# Side-chain requirements for a minibinder against an OmpW family protein

A tyrosine stands where a sheet of largely hydrophobic strands meets a short helical stretch in the target, an OmpW family protein from Pseudomonadota. A 76-residue minibinder with three helices lies across this surface. All structures and binding changes described here are computed predictions, not measurements.

Target sequence: MRKPNTCRLAATLAGALLAAGVHAEPLGLDVSVGLVGVLPDIKSPVVGADANDRYVPIVNFTYYLSDHFALNTAAGITRHEFDNAGGKLGKASMAPFHLMAQYHFMPKANFRPYVGVGIHHTIFFNQEGPAFDLLKDFPSDTGAVLQAGFSYSVSKEYFVNVDVKKFYLETDVAFKGAPKLETIELNPLLVGIAFGKQF

Starting binder: GDDDDEAAEAEATRRLLEAFEEALASDDPEAVRDFFDSLVEIAREYAGEEFVSAGVLPQLMVDLFLARRRAAEAAQ

Computed backbone of the complex, before any changes:
């Protein structure tokens, strides 16, 4: 079996969009870089875990399929410290990969508000710490994302973006060799500001 | 440790901003490819191959944008 997922997905999407483009002008790509606050909203009744807020770099890509409709994704990594009443549990990194479908209300204006819905697939990695070393690796999670934001043009090609996303994100906690102890809800709120260019 | 984590994040951020400044300065839409290639290299060094392997969506968007733009230019 050849490498099925990435190459086949790319070829299929490229083919469909190129075919659909018979009716359309070249579509723009917005690229922006900024800072995002990752603010967990943890529910962990058994372990009692909590995590710090983090402010990390983020790169955003938005591909417009029409005047009003766009696809949006972002890349970033966030590393959080977890604790409970007993003290430090450990640290873990996560990468919340996500794909959003956006509707832009005023796509030709300088102020361009939008809403979005989408899905995330979040991987966890580099977990370590006094309690975390005793745990199984945290499983990845797939869930919903809700989004609202706006871009504001500062020139023909440059813009500022403000964005809020709510992730529905959870993972399992279990000691090595043992059944699941609990599912911890993380449910972070992501609040970002970025500067970008329309290509 | 905590200091090592902060230093690694700061270096990755500095490199990201440098690569982005280059993309902002270019008039060539193909500069998006160069930016994405820099982003992948920064991500590999900061976060490792697992992160790079999972992050296919930005690559798809860049590839589709450039393919559509080239097709439109060829049709003129």
């Amino acid at each position: 079996m050849r490498k099925p997922n990435t190459c086949r997905l790319a070829a299929t999407l490229a083919g469909a969009l190129l075919a659909a483009g018979v009716h359309a002008e070249p579509l723009g790509l917005d690229v922006s870089v900024g800072l995002v606050g990752v603010l967990p909203d943890i529910k962990s009744p058994v372990v009692g875990a909590d995590a710090n807020d983090r402010y990390v770099p983020i790169v955003n890509f938005t591909y417009y399929l029409s005047d009003h409709f766009a696809l949006n994704t972002a890349a970033g990594i966030t590393r959080h410290e977890f604790d409970n009443a007993g003290g430090k549990l450990g640290k873990a990194s996560m990468a919340p990969f996500h794909l959003m479908a956006q509707y832009h209300f005023m796509p030709k204006a300088n102020f361009r508000p939008y809403v979005g819905v989408g899905i995330h697939h979040t991987i966890f990695f580099n977990q370590e710490g006094p309690a975390f070393d005793l745990l199984k690796d945290f499983p990845s999670d797939t869930g919903a994302v809700l989004q609202a934001g706006f871009s504001y043009s500062v020139s023909k090609e440059y813009f500022v973006n403000v964005d809020v996303k709510k992730f529905y994100l959870e993972t399992d906690v279990a000691f090595k060799g043992a059944p699941k102890l609990e599912t911890i809800e993380l449910n972070p709120l992501l609040v970002g500001i970025a500067f970008g260019k329309q290509f | 440790g905590d200091d090592d984590d902060e230093a690694a994040e700061a270096e990755a951020t500095r490199r990201l901003l440098e690569a982005f400044e280059e993309a902002l300065a270019s008039d060539d839409p193909e500069a998006v490819r160069d930016f994405f290639d820099s982003l992948v290299e920064i991500a590999r060094e900061y976060a490792g191959e697992e992160f790079v392997s999972a992050g296919v969506l930005p690559q798809l968007m860049v590839d589709l944008f450039l393919a559509r733009r080239r097709a439109a230019e060829a049709a003129q």

The tyrosine is target Y63. Binder helix 3 runs past it, helix 2 covers neighbouring strands, and helix 1 extends toward target R54, R79 and K91. Edits always refer to the binder, and each mutant is built from and compared with the best design so far, called the current lead.

## The sheet and its helical border

F20A+L64Y may render the binder more potent than the starting design, and becomes the current lead. Binder F20 lay against target V31, S32, V33 and F195, whereas alanine keeps only V33. Binder Y64 retains the leucine's contact with target L17, reaches Y63, and hydrogen-bonds to the backbone of L17 and G21. Either the added reach or the reduced bulk could be responsible.

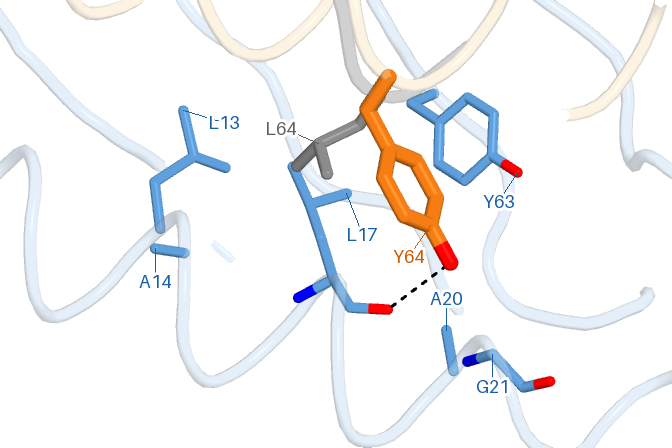
L64Y near target L17, G21 and Y63, with the old side chain gray, the new one orange and target residues blue. Dashes in these pictures mark polar contacts in a single prediction; some don't hold up in repeat predictions, and the text doesn't count them.

V32R+F35Y+A47I is predicted to hurt binding severely, leaving no reliable pose. In the lead, binder V32 touches target V31 and F199, binder F35 covers target V31, V33 and V59, and binder A47 meets target I77 and F125. A charge, a hydroxyl or extra bulk could each disturb these nonpolar contacts.

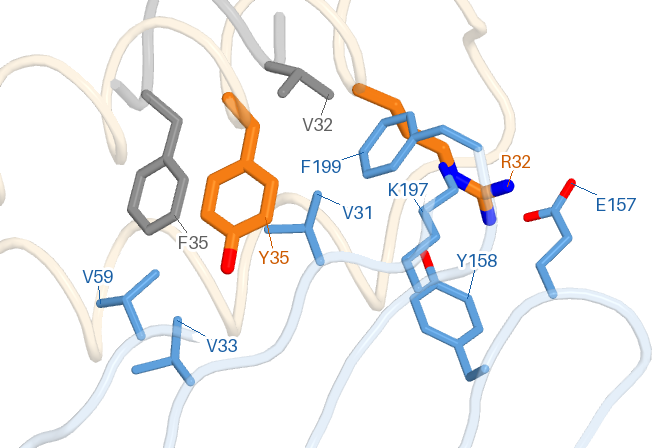
V32R+F35Y laid onto the earlier pose, near target V31, V33, V59 and F199.

Consider F51A+M61F+Y64L. Predicted affinity is raised, and this mutant becomes the current lead, with F20A carried forward. Binder A51 keeps target I77 but gives up A95 and F97. At binder position 61, phenylalanine holds target F61, Y63, L71, N72 and T73, as methionine did, and trades L13, L29 and T62 for L99. A rigid ring plausibly suits this partly aromatic surface. The restored binder L64 loses the backbone hydrogen bonds but touches target L17, L18 and Y63, while binder R68 gains a hydrogen bond to target Y63. No edit can be credited alone.

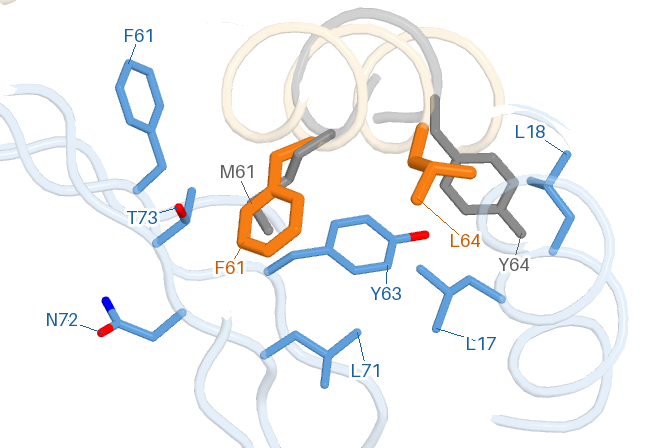
M61F+Y64L among target L17, L18, F61, Y63 and L71.

A7E+A23L+A54S may leave the binder about as potent as the current lead, and is not carried forward. Binder position 7 has no steady target contact either way. Binder L23 settles against target V31 and F199, where alanine only grazed F199, while binder S54 loosens the contact with target F97. These changes may cancel, or each may matter little.

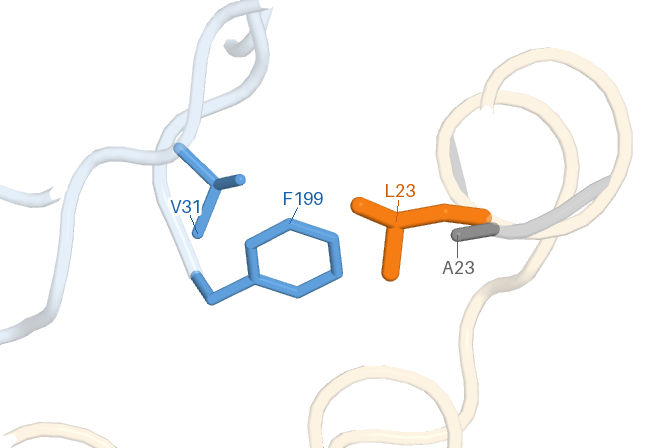
A23L beside target V31 and F199.

F35L+E50R+F65M weakens predicted binding. The pose shifts, and binder L35 meets target F61 instead of V31, V33 and V59. Binder R50 engages target I123 and the F124 backbone, where glutamate made only glancing contact. Binder M65 keeps target Y63 and adds L13, but leaves G28, L29 and F199. The lost rings may have helped hold the helices in register.

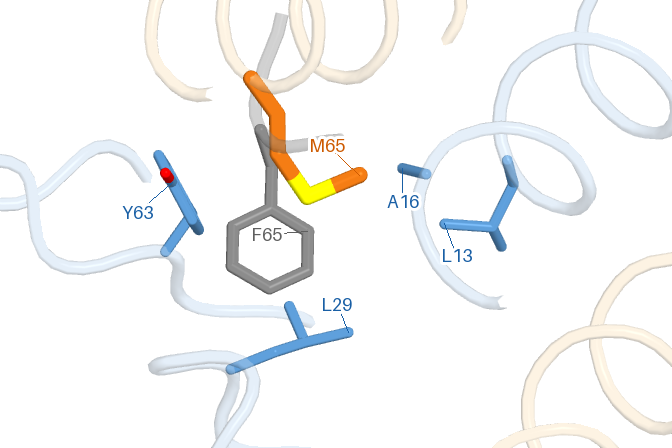
F65M near target L13, L29 and Y63, with the old binder laid onto the new pose.

## The basic patch and the strands around Y63

Consider D5I+E9V+R69Y. Predicted affinity falls sharply relative to the current lead. Binder D5 formed salt bridges with target R79 and K91, and binder E9 with target R54. Isoleucine merely rests on R79, and valine finds no steady partner. Binder position 69 stays off the target, so lost charge pairing is the likeliest cause.

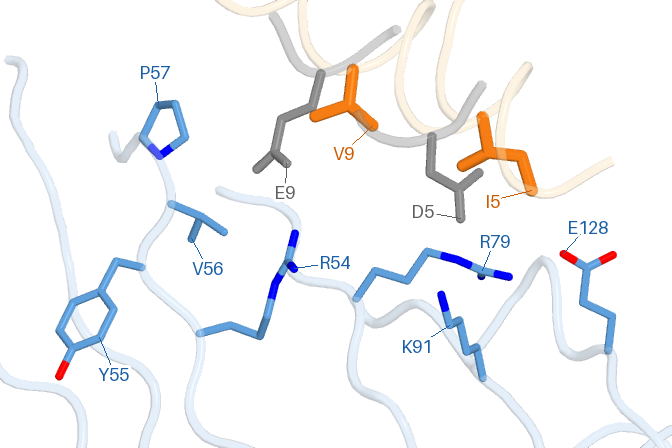
D5I+E9V near target R54, R79 and K91.

L57T+P58Y+F65V may render the binder far less potent. Binder T57 leaves target T73 and L99 for L9, A10 and L13. Binder Y58 gives up the proline's contact with target F61, spreads over T73, A74, A75 and F97, and hydrogen-bonds to the backbone of A74 and H98. Binder V65 loses target G28 and F199. The new contacts apparently cannot compensate for the original fit of helix 3.

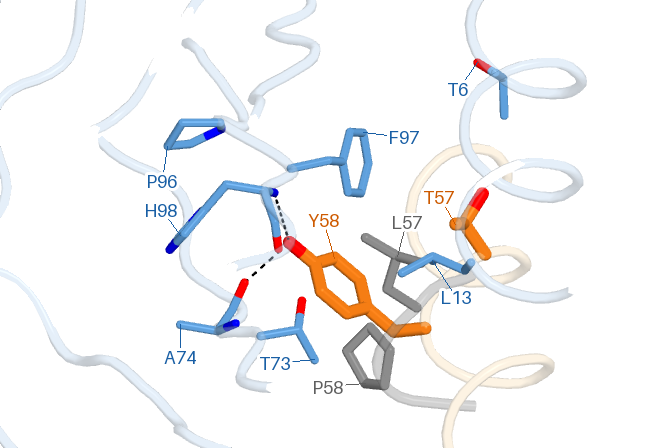
P58Y+L57T near target L13, T73, A74, F97 and H98.

L64A+R68A is predicted to hurt binding badly, and no dependable pose emerges. In the lead, binder L64 covers target L17, L18 and Y63. Binder R68 lies along target G21, P26 and Y63, hydrogen-bonding to Y63 and the Y64 backbone. Alanines are probably too short to fill this corner, and cannot supply the arginine's hydrogen bonds.

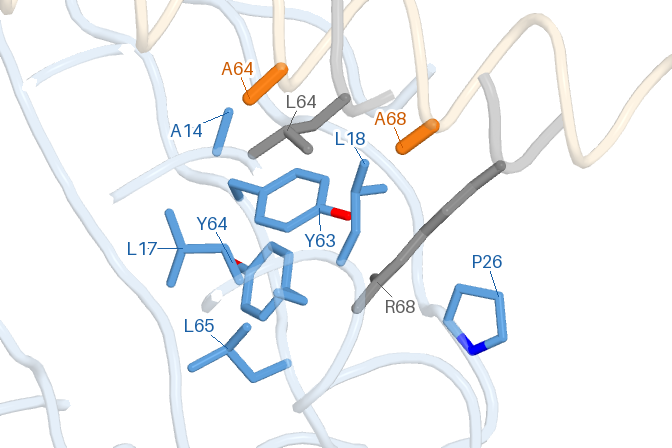
R68A+L64A laid onto the earlier pose, near target L17, L18, P26 and Y63.

Consider V32K+V62H. Computed affinity is greatly lowered, and the binder's placement becomes uncertain. Binder V32 and V62 ordinarily rest on target F199 and F61, respectively. Lysine and histidine are larger and more polar, and burying them against these rings is probably costly.

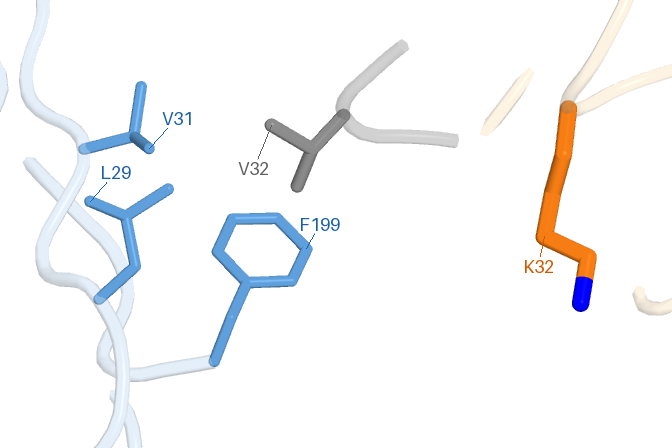
V32K laid onto the earlier pose, near target L29, V31 and F199.

## The central strands and flanking loops

L16Q+L39V+A47V may make the binder much less potent, with no trustworthy pose. In the lead, binder L16 covers target V33, P57 and V59, and binder L39 spans target V59 and F61. Glutamine brings polarity to this patch and valine shortens the reach. Added bulk at binder position 47, beside target I77 and F125, may also contribute.

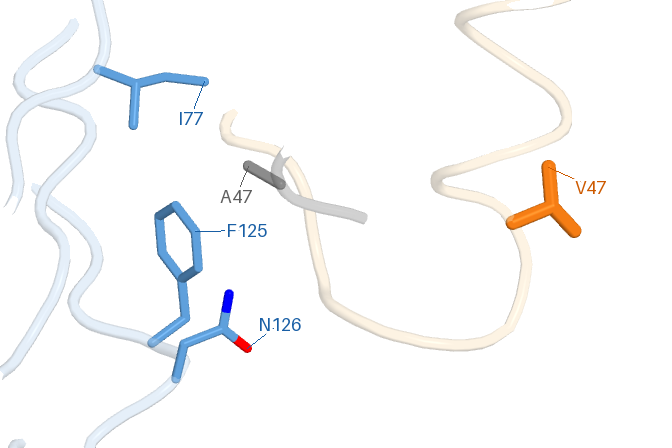
A47V laid onto the earlier pose, near target I77 and F125.

A20M+S26E+R68V strongly impairs predicted binding, and the complex cannot be modelled with confidence. The lead's A20 touches target V33, and its S26 hydrogen-bonds to the backbone of target K197. Larger residues might crowd either spot, while valine at binder position 68 cannot reproduce the hydrogen bonds around target Y63.

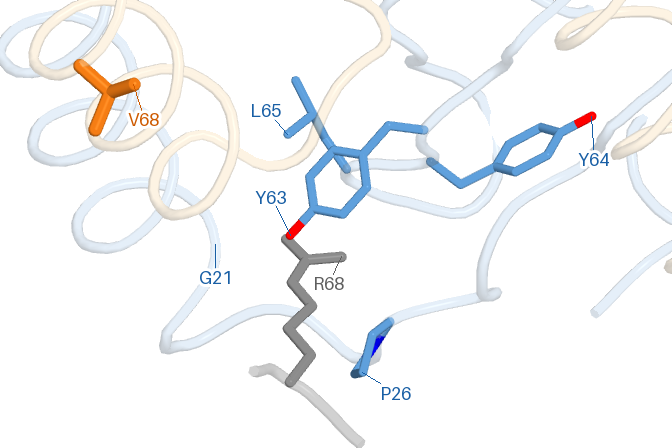
R68V laid onto the earlier pose, near target G21, P26, Y63 and Y64.

Consider A23M+P58E+R68M. Predicted affinity drops far below that of the current lead. Binder M23 contacts target V31 and F199, just as the tolerated leucine did, which makes it a weaker suspect. Binder E58 moves from target F61 and T73 to A74, A75 and F97, putting a charge on a nonpolar surface. Binder M68 touches only target L17 and loses the arginine's hydrogen bonds, suggesting that a long side chain is not sufficient there.

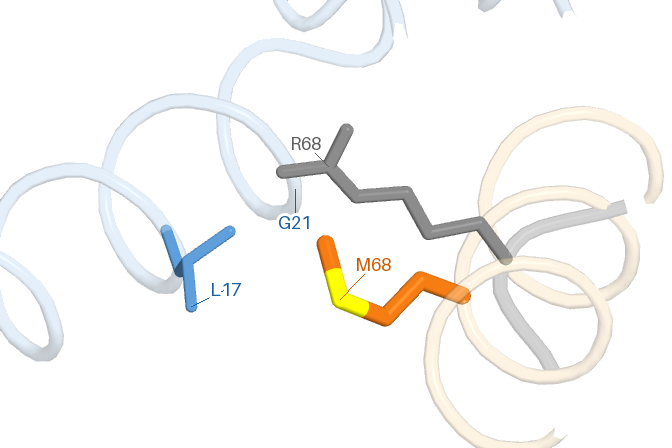
R68M near target L17 and G21, with the old binder laid onto the new pose.

G1Y+D2E+Y46E may render the binder far less potent. Binder G1 only brushed target K91, and tyrosine finds no lasting contact. Binder E2 loses the aspartate's salt bridge to target K91 and approaches target E81, a like charge. Binder E46 abandons target I77, as does the neighbouring binder A47. Both electrostatics and packing appear to suffer.

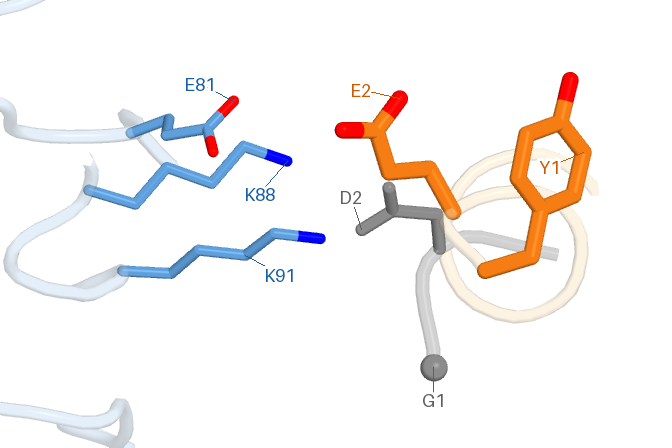
D2E+G1Y near target E81, K88 and K91.

T13I+V32E+E50V is expected to hurt binding greatly, and yields no convincing pose. In the lead, binder T13 rests on target P57, and binder E50 skims target I123 and F125. Suspicion falls on the glutamate introduced opposite target F199, since arginine and lysine at binder position 32 also accompany an uncertain pose. None of these charges is tested alone, however.

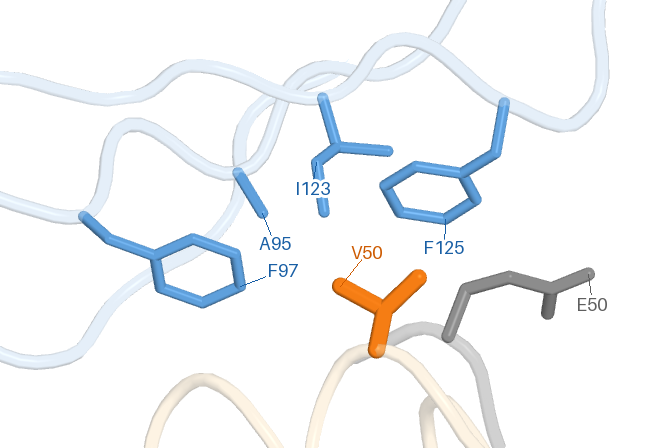
E50V near target A95, F97, I123 and F125.

## Aromatic contacts and the length of helix 1

Consider F35G+F61L. Modelled affinity is sharply lowered. Glycine removes the binder's ring from target V31, V33 and V59, and may also loosen helix 2. Binder L61 keeps the phenylalanine's partners except for target L99. The contacts therefore point more toward position 35, although the leucine may share the cost.

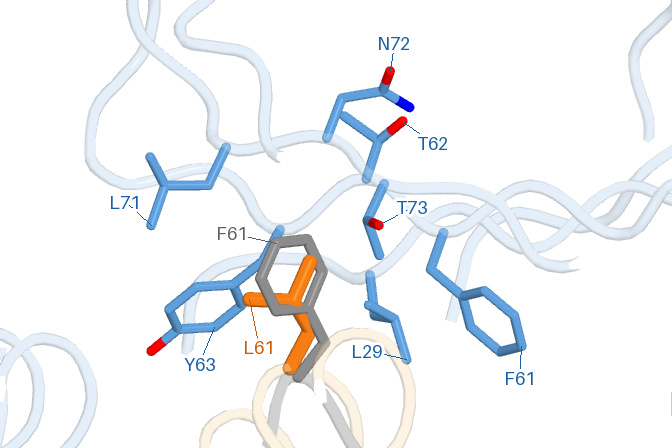
F61L among target F61, Y63, L71, N72 and T73.

D2E+L24A+F35L may leave the binder much less potent. Binder E2 again fails to pair with target K91. Binder A24 preserves the backbone hydrogen bonds to target Y158 and K197 but loses the leucine's packing against F195 and F199. Binder L35 only grazes target V31, further suggesting that leucine cannot cover the area the ring does.

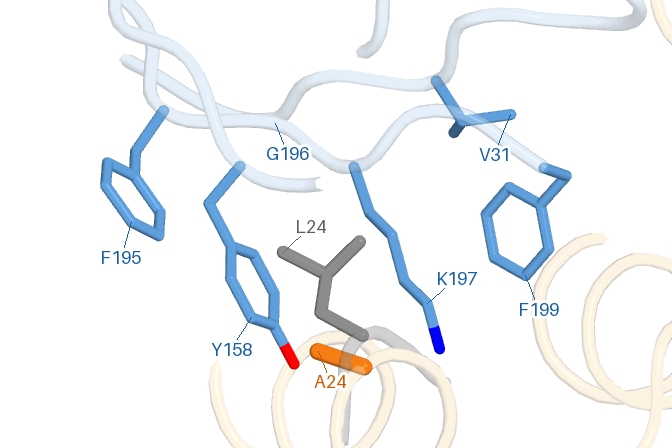
L24A near target Y158, F195, K197 and F199.

T13S+L64H hurts predicted binding. Lacking threonine's methyl group, binder S13 scarcely reaches target P57. Binder H64 gains a hydrogen bond to target Y63 but loses L17, and binder R68 gives up its packing on target Y63 and its bond to the Y64 backbone. Leucine and tyrosine at position 64 both reach target L17, so that contact may matter more than the new bond.

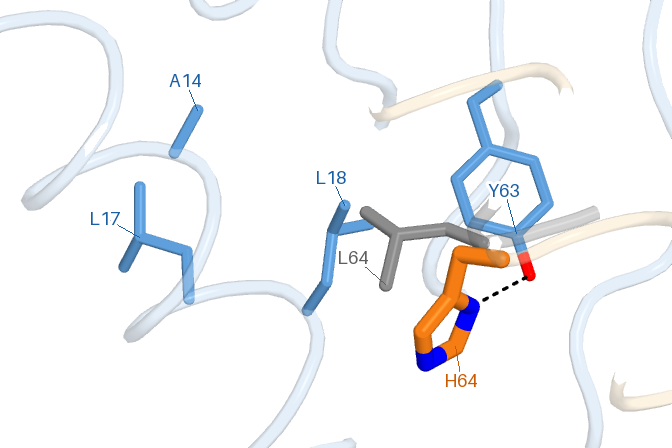
L64H near target L17, L18 and Y63.

Consider D2N+D5N+A47V. Predicted affinity is greatly reduced. The asparagines lose the salt bridges to target R79 and K91, and binder N5 turns to target N126 and E128. Binder E6 picks up target K91, but binder E9 leaves target R54 and binder L16 leaves target V33 and P57. Since binder V47 keeps target I77 and F125, displacement of helix 1 after charge loss seems the better explanation.

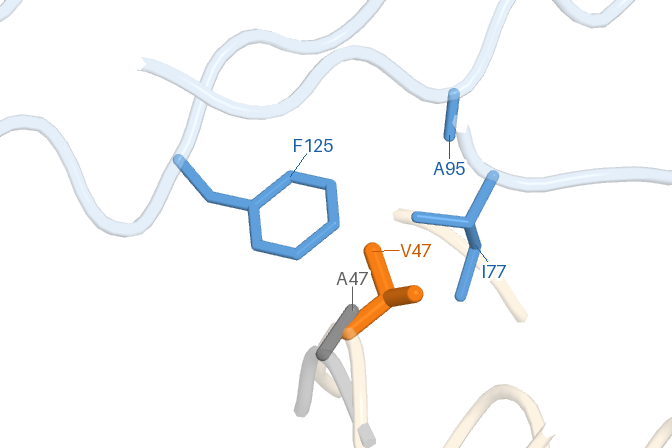
A47V near target I77, A95 and F125, with the old binder laid onto the new pose.

## What the target asks of a binder

The best design overall carries F20A+F51A+M61F, with position 64 returned to leucine. Its predicted binding is far better than that of the starting design, and its interface is modelled with confidence.

Final binder: GDDDDEAAEAEATRRLLEAAEEALASDDPEAVRDFFDSLVEIAREYAGEEAVSAGVLPQLFVDLFLARRRAAEAAQ

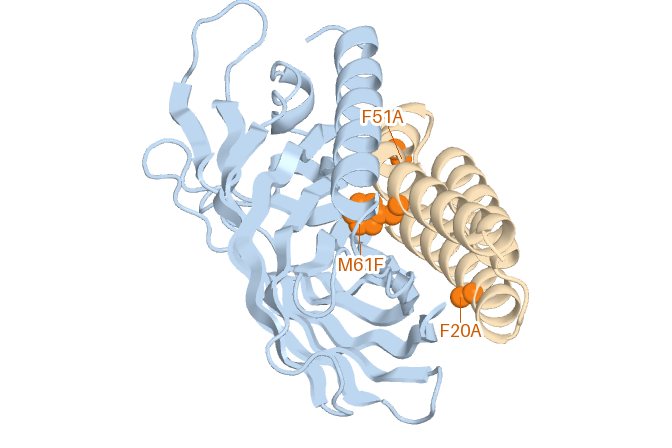
The final complex, with the target pale blue, the binder pale orange and the side chains that differ from the start shown as orange spheres.

Because every mutant combines edits, preferences at single positions remain inferences. The predictions favor a continuous hydrophobic face over target V31, V33, V59, F61 and F199, supplied by binder L16, L24, V32, F35, L39 and V62. Around target Y63, they favor phenylalanines at binder positions 61 and 65, a leucine at 64 that reaches target L17, and a hydrogen-bonding arginine at 68. Binder L57 and P58 cover target T73, and binder Y46 and A47 cover target I77. Alanine suffices at binder positions 20 and 51.

At the basic patch, the predictions favor acidic binder residues D2, D5 and E9 facing target K91, R79 and R54. They disfavor neutralizing these acids or lengthening D2, placing charge at binder positions 32 or 58, and replacing binder F35 or R68. New contacts elsewhere do not appear to make up for disturbing these positions.